A nanobody against an actinomycete beta-sandwich protein

The surface this nanobody covered was mostly beta strand, with small polar side chains in one part, an aromatic and aliphatic patch in another, and a few adjoining loops. It belongs to an LtfC/p132/Gp6 beta-sandwich domain-containing protein from Actinomycetes. All structures and binding outcomes here were model predictions, and experiments might disagree.

Target sequence: MTDIRRPTPTGNLNLPTVGDFTVSYEFSDGSDFPSAAELYFLIGRASGPQTRWDFTINGGVATLKIESEAVAQVKPQTPFWLMLGDLSTSPSTELEILTGRVKKVNANG

Starting nanobody sequence: QLQLVESGGGLVQAGGSMRLSCAASRNIIEYWMGWHRQAPGKQRELVAKIEGILLNYADSVKGRFTISRDNTKNTVYLQMNSLKVEDTAVYYCAAEDTRTVYEYWGQGTQVTVSS

Numbering runs sequentially along each chain, without an antibody scheme. At the start, the binder's CDR2 lay along target residues Tyr25 to Ser28, while CDR1 and CDR3 met the stretch from Pro9 to Asn12. Each round tested one binder mutation against the baseline, the best design up to that point.

The first round tried T98I in CDR3, where threonine only grazed target Thr10. Relative to the baseline, the mutation made the nanobody a poorer predicted binder, and it was dropped. The variant could not be placed reliably on the target, and so faint an original contact did not explain the loss.

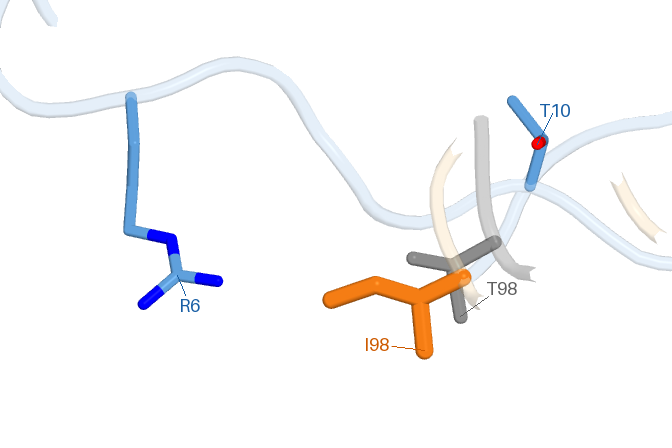
Binder mutation T98I, with the old side chain in gray, the new one in orange, and target Arg6 and Thr10 in blue. The close-ups each come from a single predicted structure, whose polar contacts are dashed; the text follows the consensus of the predictions, so the two can differ.

Next came L54I in CDR2, where leucine rested against target Tyr25, Phe27 and Ile97. The computed binding call was a loss, so leucine stayed. No dependable model of the complex emerged. Isoleucine is just as large but branches closer to the backbone, which may have suited this patch less well.

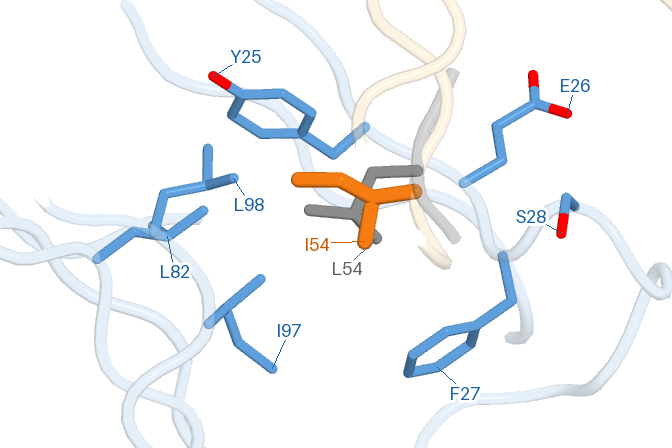
L54I among target residues including Tyr25, Phe27 and Ile97.

V101N put an amide in place of a CDR3 valine that leaned on target Thr10. The predicted verdict was an impaired binder, and the variant was set aside. Its position on the target was uncertain, though a polar side chain of that size may have been hard to fit so near the target strand.

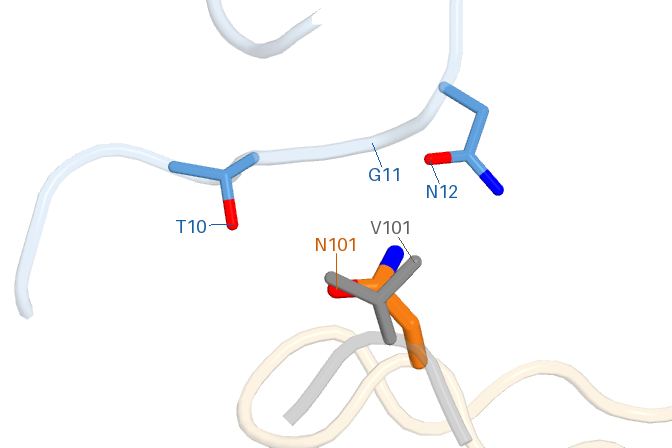
V101N beside target Thr10, Gly11 and Asn12.

E51K reversed the charge of a CDR2 glutamate that hydrogen-bonded to target Tyr25. Its modelled effect on binding was unfavorable, and glutamate was retained. There was no trustworthy arrangement to inspect, but lysine cannot accept a hydrogen bond as a carboxylate does, so the link to the tyrosine probably suffered.

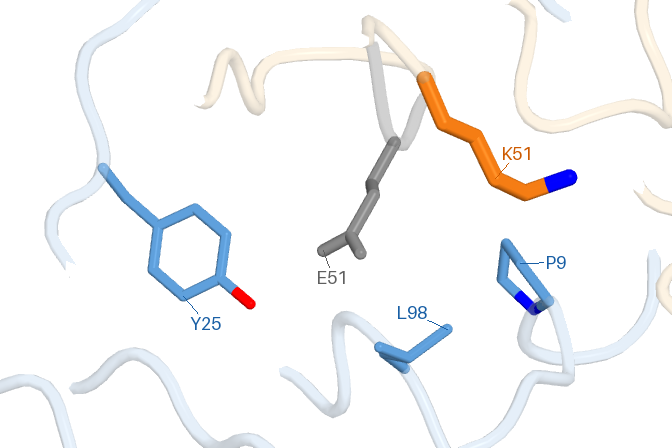
E51K with target Pro9, Tyr25 and Leu98.

L54D returned to the binder leucine lying against target Tyr25, Phe27 and Ile97. Compared with the baseline, it gave a poorer predicted binder and was discarded. The binding mode was unresolved. Burying a charge among hydrophobic side chains is costly, and that was a plausible cause.

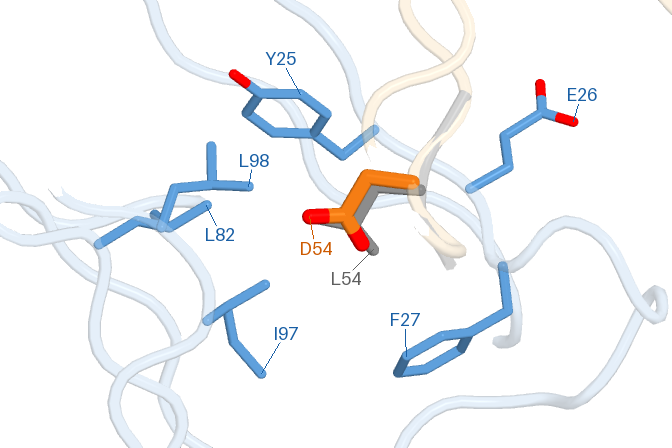
L54D laid onto the earlier design's pose, with target Tyr25, Phe27, Leu82 and Ile97.

I53L altered the neighboring binder residue, which touched target Phe27 and used its backbone to hydrogen-bond with Ser28. The call for predicted binding was a loss, leaving the starting design as baseline. No clear docking was found. Isoleucine's branching favors an extended backbone and may have helped present those bonding groups.

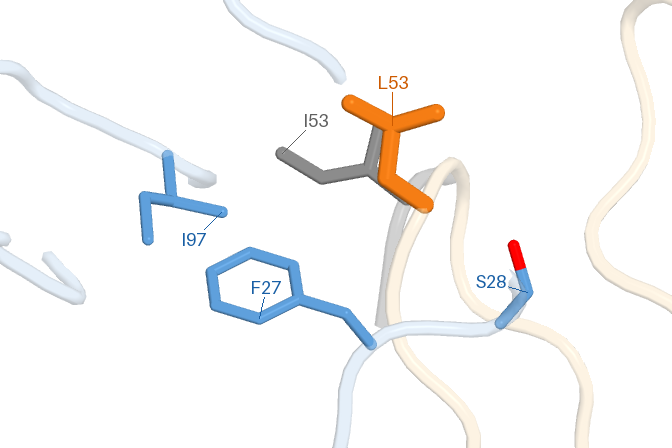
I53L near target Phe27, Ser28 and Ile97.

N56L replaced a CDR2 asparagine that sat against target Tyr25. The verdict was a greatly improved predicted binder, which became the baseline. Leucine kept the Tyr25 contact and reached target Val23, probably covering a nonpolar surface that the amide had matched poorly. Elsewhere, binder Asp59 formed a backbone hydrogen bond with target Thr22, and target Asn12 gained packing from binder Glu96 and a hydrogen bond from binder Glu103. Binder Leu54 lost touch with target Ile97.

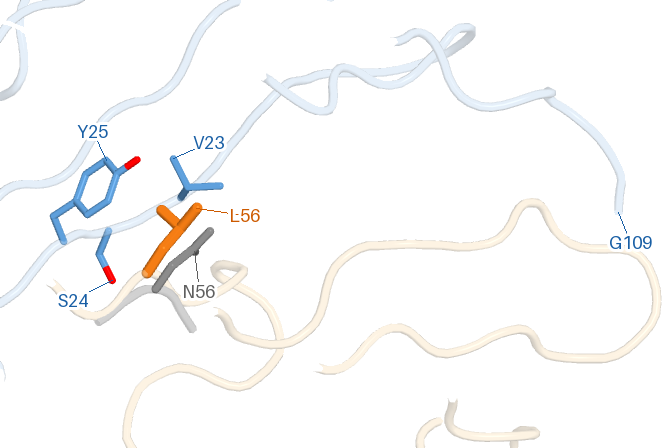
N56L alongside target Val23, Ser24 and Tyr25.

On that background, V101A shortened the CDR3 valine, which now lay against target Gly11. Its effect on binding was computed to be strongly favorable, and it was carried forward with N56L. Alanine still touched Gly11, and its backbone hydrogen-bonded to target Thr10 and Asn12. Binder Trp32 and the backbones of binder Arg99 and Thr100 also gained hydrogen bonds to Thr10. The smaller side chain apparently let the loop settle close enough for its main chain to engage the target.

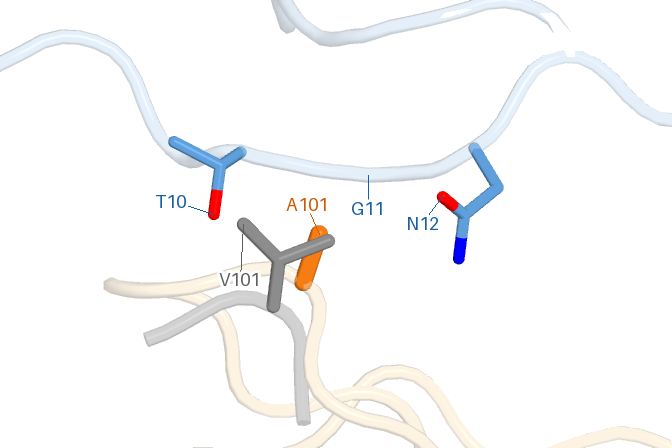
V101A against target Thr10, Gly11 and Asn12.

L54I was then tried on the double mutant, where the leucine contacted target Tyr25 and Phe27. Relative to this baseline, it made a far poorer predicted binder and was rejected. Again the complex could not be modelled with confidence. Together with the aspartate result, this suggested that the aromatic patch needed leucine's shape as well as its hydrophobicity.

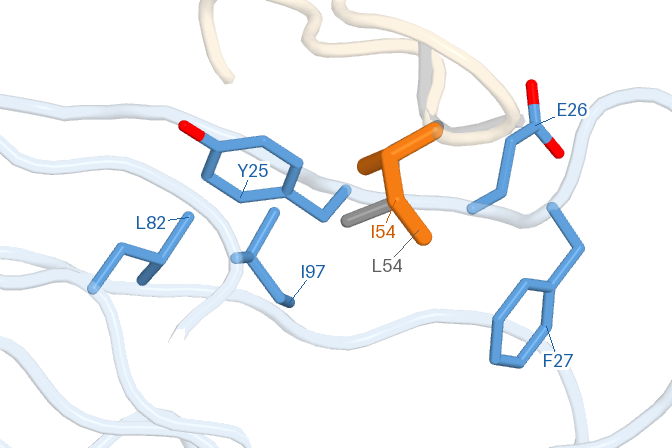
L54I with target Tyr25, Phe27, Leu82 and Ile97.

L55I changed a CDR2 leucine that paired backbone to backbone with target Glu26 and lay across Glu26 and Ser28. The modelled binding call was a loss, and the baseline stood. Isoleucine preserved the backbone bond and the Ser28 contact but no longer packed against Glu26, while binder Glu51 lost its packing against target Tyr25. Moving the branch point seemed to loosen the fit along the strand.

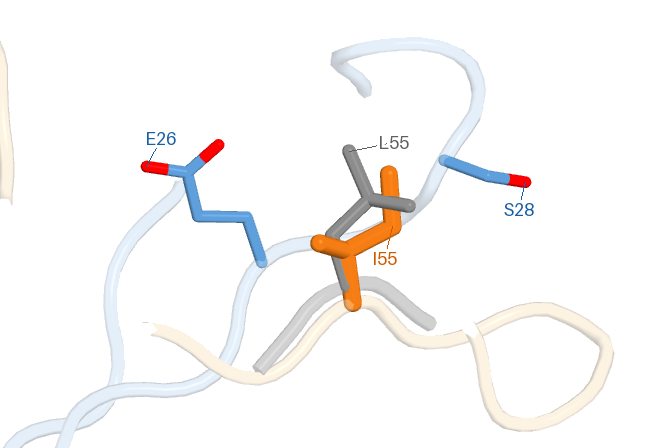
L55I next to target Glu26 and Ser28.

L55S put a small hydroxyl side chain in place of that same leucine over target Glu26 and Ser28. The predicted verdict was a severely impaired binder, so it went no further. Serine kept the backbone pairing and hydrogen-bonded to Ser28, as did the backbones of binder Gly52 and Leu54. However, the nanobody shifted, and its Trp32 and Lys49 lost their hydrogen bonds to the target backbone at Thr10 and Asn12. The added polar contacts apparently could not repay the lost packing and altered seating.

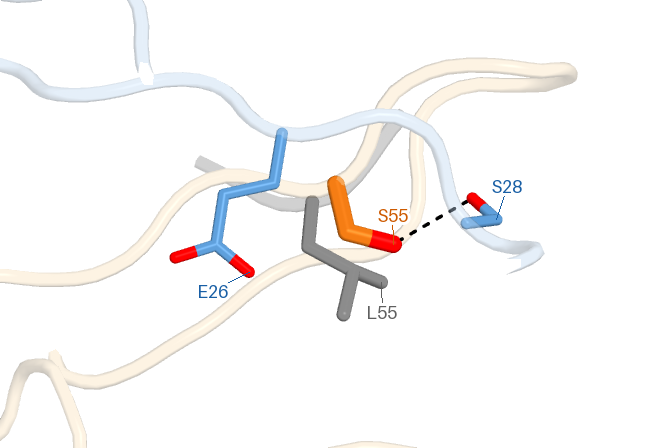
L55S with target Glu26 and Ser28.

L56T exchanged the binder leucine spanning target Val23 and Tyr25 for threonine. The expected effect on binding was strongly unfavorable, and leucine remained. Threonine touched Tyr25 and hydrogen-bonded to the backbone of target Ser24, but missed Val23. The bonds from binder Trp32 and Lys49 to the target backbone also disappeared. Like the original asparagine, it was probably too small and polar to cover this surface.

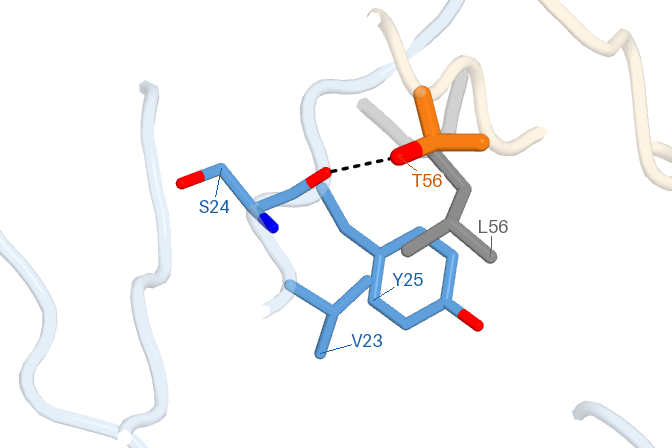
L56T beside target Val23, Ser24 and Tyr25.

T98Y introduced a ring at a CDR3 threonine whose backbone by now hydrogen-bonded to target Thr10. Against the baseline, it gave a roughly equivalent predicted binder and was not adopted. Tyrosine retained the main-chain pairing with Thr10. Binder Arg44 picked up target Val105, while binder Glu51 left target Leu98. The position seemed to act mainly through its backbone, although that left the earlier isoleucine result, on a different background, unexplained.

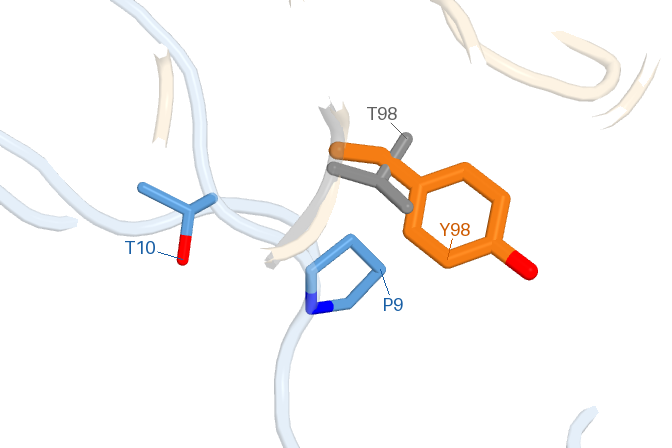
T98Y near target Pro9 and Thr10.

A101E lengthened and charged the binder alanine that touched target Gly11 and bonded through its backbone to Thr10 and Asn12. The computed binding call was a large loss, and alanine was kept. Glutamate leaned on Thr10 without making those hydrogen bonds, and binder Trp32 and Arg99 lost theirs to Thr10 too. Its bulk most likely held the loop away from the strand.

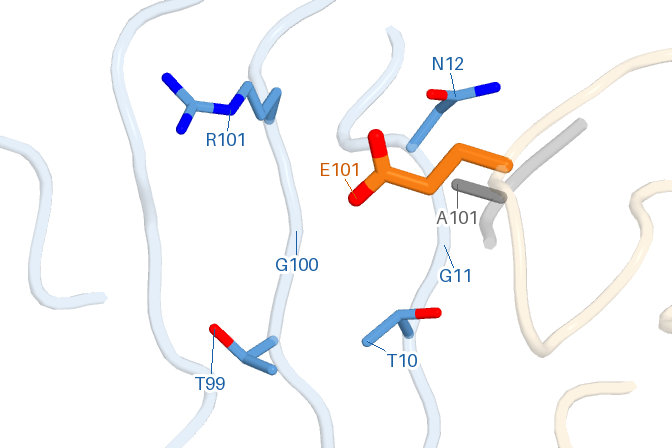
A101E among target residues including Thr10, Gly11, Asn12 and Arg101.

L55F placed an aromatic ring where the binder leucine covered target Glu26 and Ser28. The modelled verdict was an impaired binder, and the mutation was dropped. The backbone pairing and Ser28 contact survived, but packing against Glu26 did not. Despite some new packing elsewhere, binder Trp32 and Lys49 lost their bonds to the target backbone. Every replacement here had given up the Glu26 packing, suggesting that leucine's fit mattered more than size.

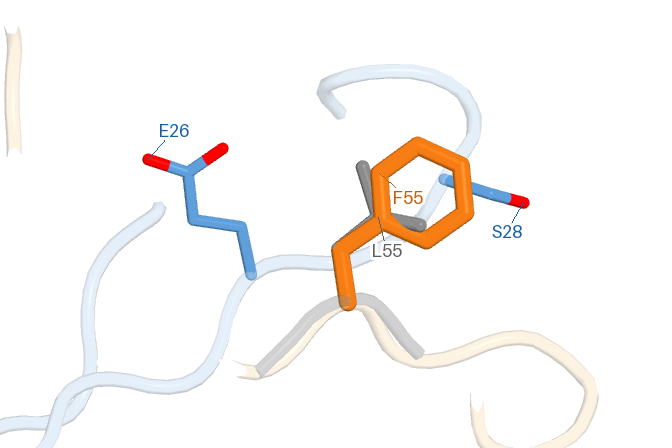
L55F alongside target Glu26 and Ser28.

E51A trimmed the binder glutamate that hydrogen-bonded to target Tyr25 and rested against Tyr25 and Leu98. Its predicted effect on binding was strongly unfavorable, so the baseline was unchanged. The variant had no reliable placement. Since both alanine and lysine had fared worse, the carboxylate's bond to the tyrosine looked important.

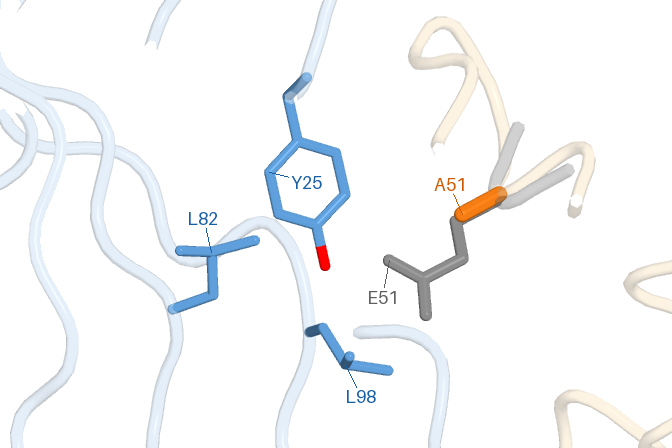
E51A with target Tyr25, Leu82 and Leu98.

W32H changed the CDR1 tryptophan that lay against target Pro9 and hydrogen-bonded to the Thr10 backbone. Relative to the baseline, it made a better predicted binder and joined N56L and V101A. Histidine kept the hydrogen bond and contacted target Leu98 instead of Pro9. Binder Ala101 now packed against Thr10, and binder Gln43 against target Ala107, although some CDR3 backbone bonds to Thr10 were lost. The smaller ring may have supplied the same donor with less crowding, but these mixed changes did not settle the reason.

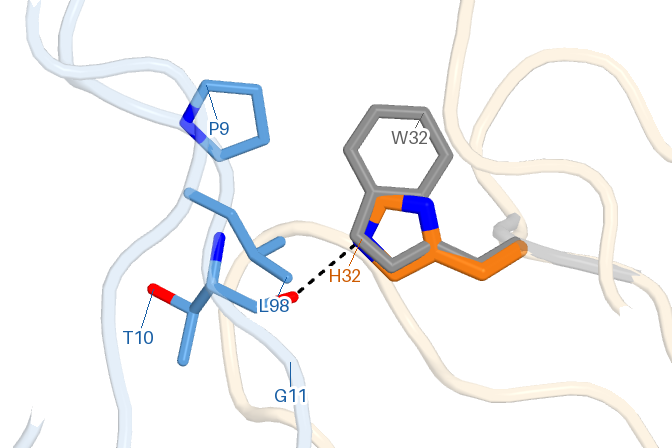
W32H near target Pro9, Thr10, Gly11 and Leu98.

A101E was then tested on the triple mutant, where alanine touched target Thr10 and Gly11 and its backbone bonded to Asn12. The predicted binding call was a loss, and alanine stayed. Glutamate packed against target Thr10 and Arg101 and formed a salt bridge with that arginine, but gave up Gly11 and Asn12. The charge pair was apparently worth less than the close backbone approach.

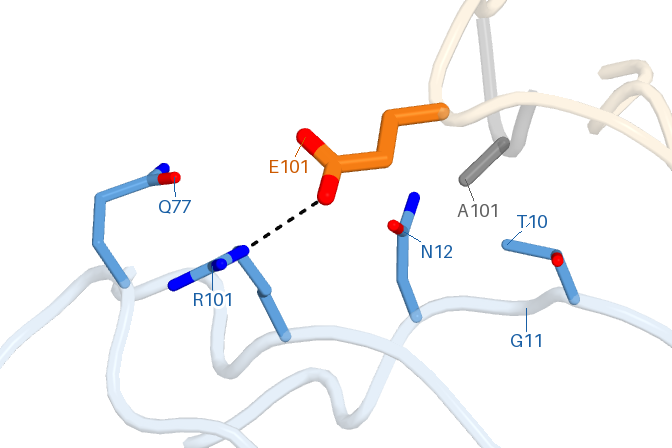
A101E with target Thr10, Gly11, Asn12, Gln77 and Arg101.

The best design overall carried W32H, N56L and V101A. It was predicted to bind far better than the start, and its interface was modelled with confidence.

Final nanobody sequence: QLQLVESGGGLVQAGGSMRLSCAASRNIIEYHMGWHRQAPGKQRELVAKIEGILLLYADSVKGRFTISRDNTKNTVYLQMNSLKVEDTAVYYCAAEDTRTAYEYWGQGTQVTVSS

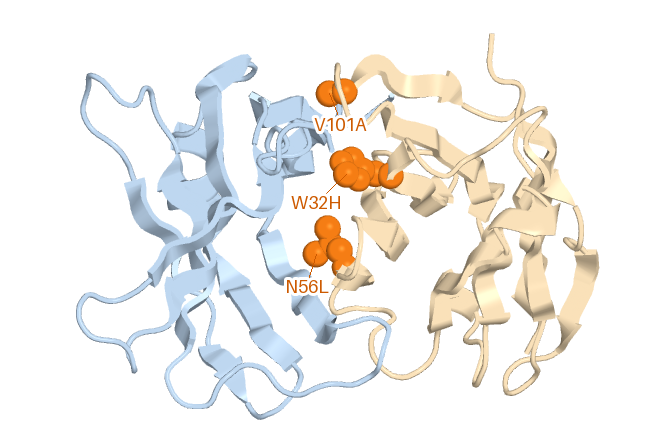
The whole final complex, with the target in pale blue, the binder in pale orange, and the W32H, N56L and V101A side chains as orange spheres.

The predictions favored a binder whose CDR2 and following framework paired with the target like an extra strand, with the backbones of binder Ile53, Leu55, Tyr57 and Asp59 bonded to target Ser28, Glu26, Ser24 and Thr22. Along that strand they preferred particular aliphatic shapes: binder Ile53 on target Phe27, Leu54 on Tyr25 and Phe27, Leu55 over Glu26 and Ser28, and Leu56 across Val23 and Tyr25. They also favored glutamate at binder position 51 to bond with target Tyr25.

Around target Thr10 to Asn12, the models favored compact residues, with alanine at binder position 101 and histidine at 32, while position 98 tolerated threonine or tyrosine. Binder Gln43, Lys49, Lys62, Glu96 and Glu103 supplied further polar contacts, though none was varied. The changes to avoid were bulk at binder position 101, loss of the carboxylate at 51, polar side chains at 54 to 56, an aromatic ring at 55, and even swaps between leucine and isoleucine at 53 to 55. A new hydrogen bond or salt bridge did not improve predicted binding when it came at the expense of close packing and existing bonds to the backbone.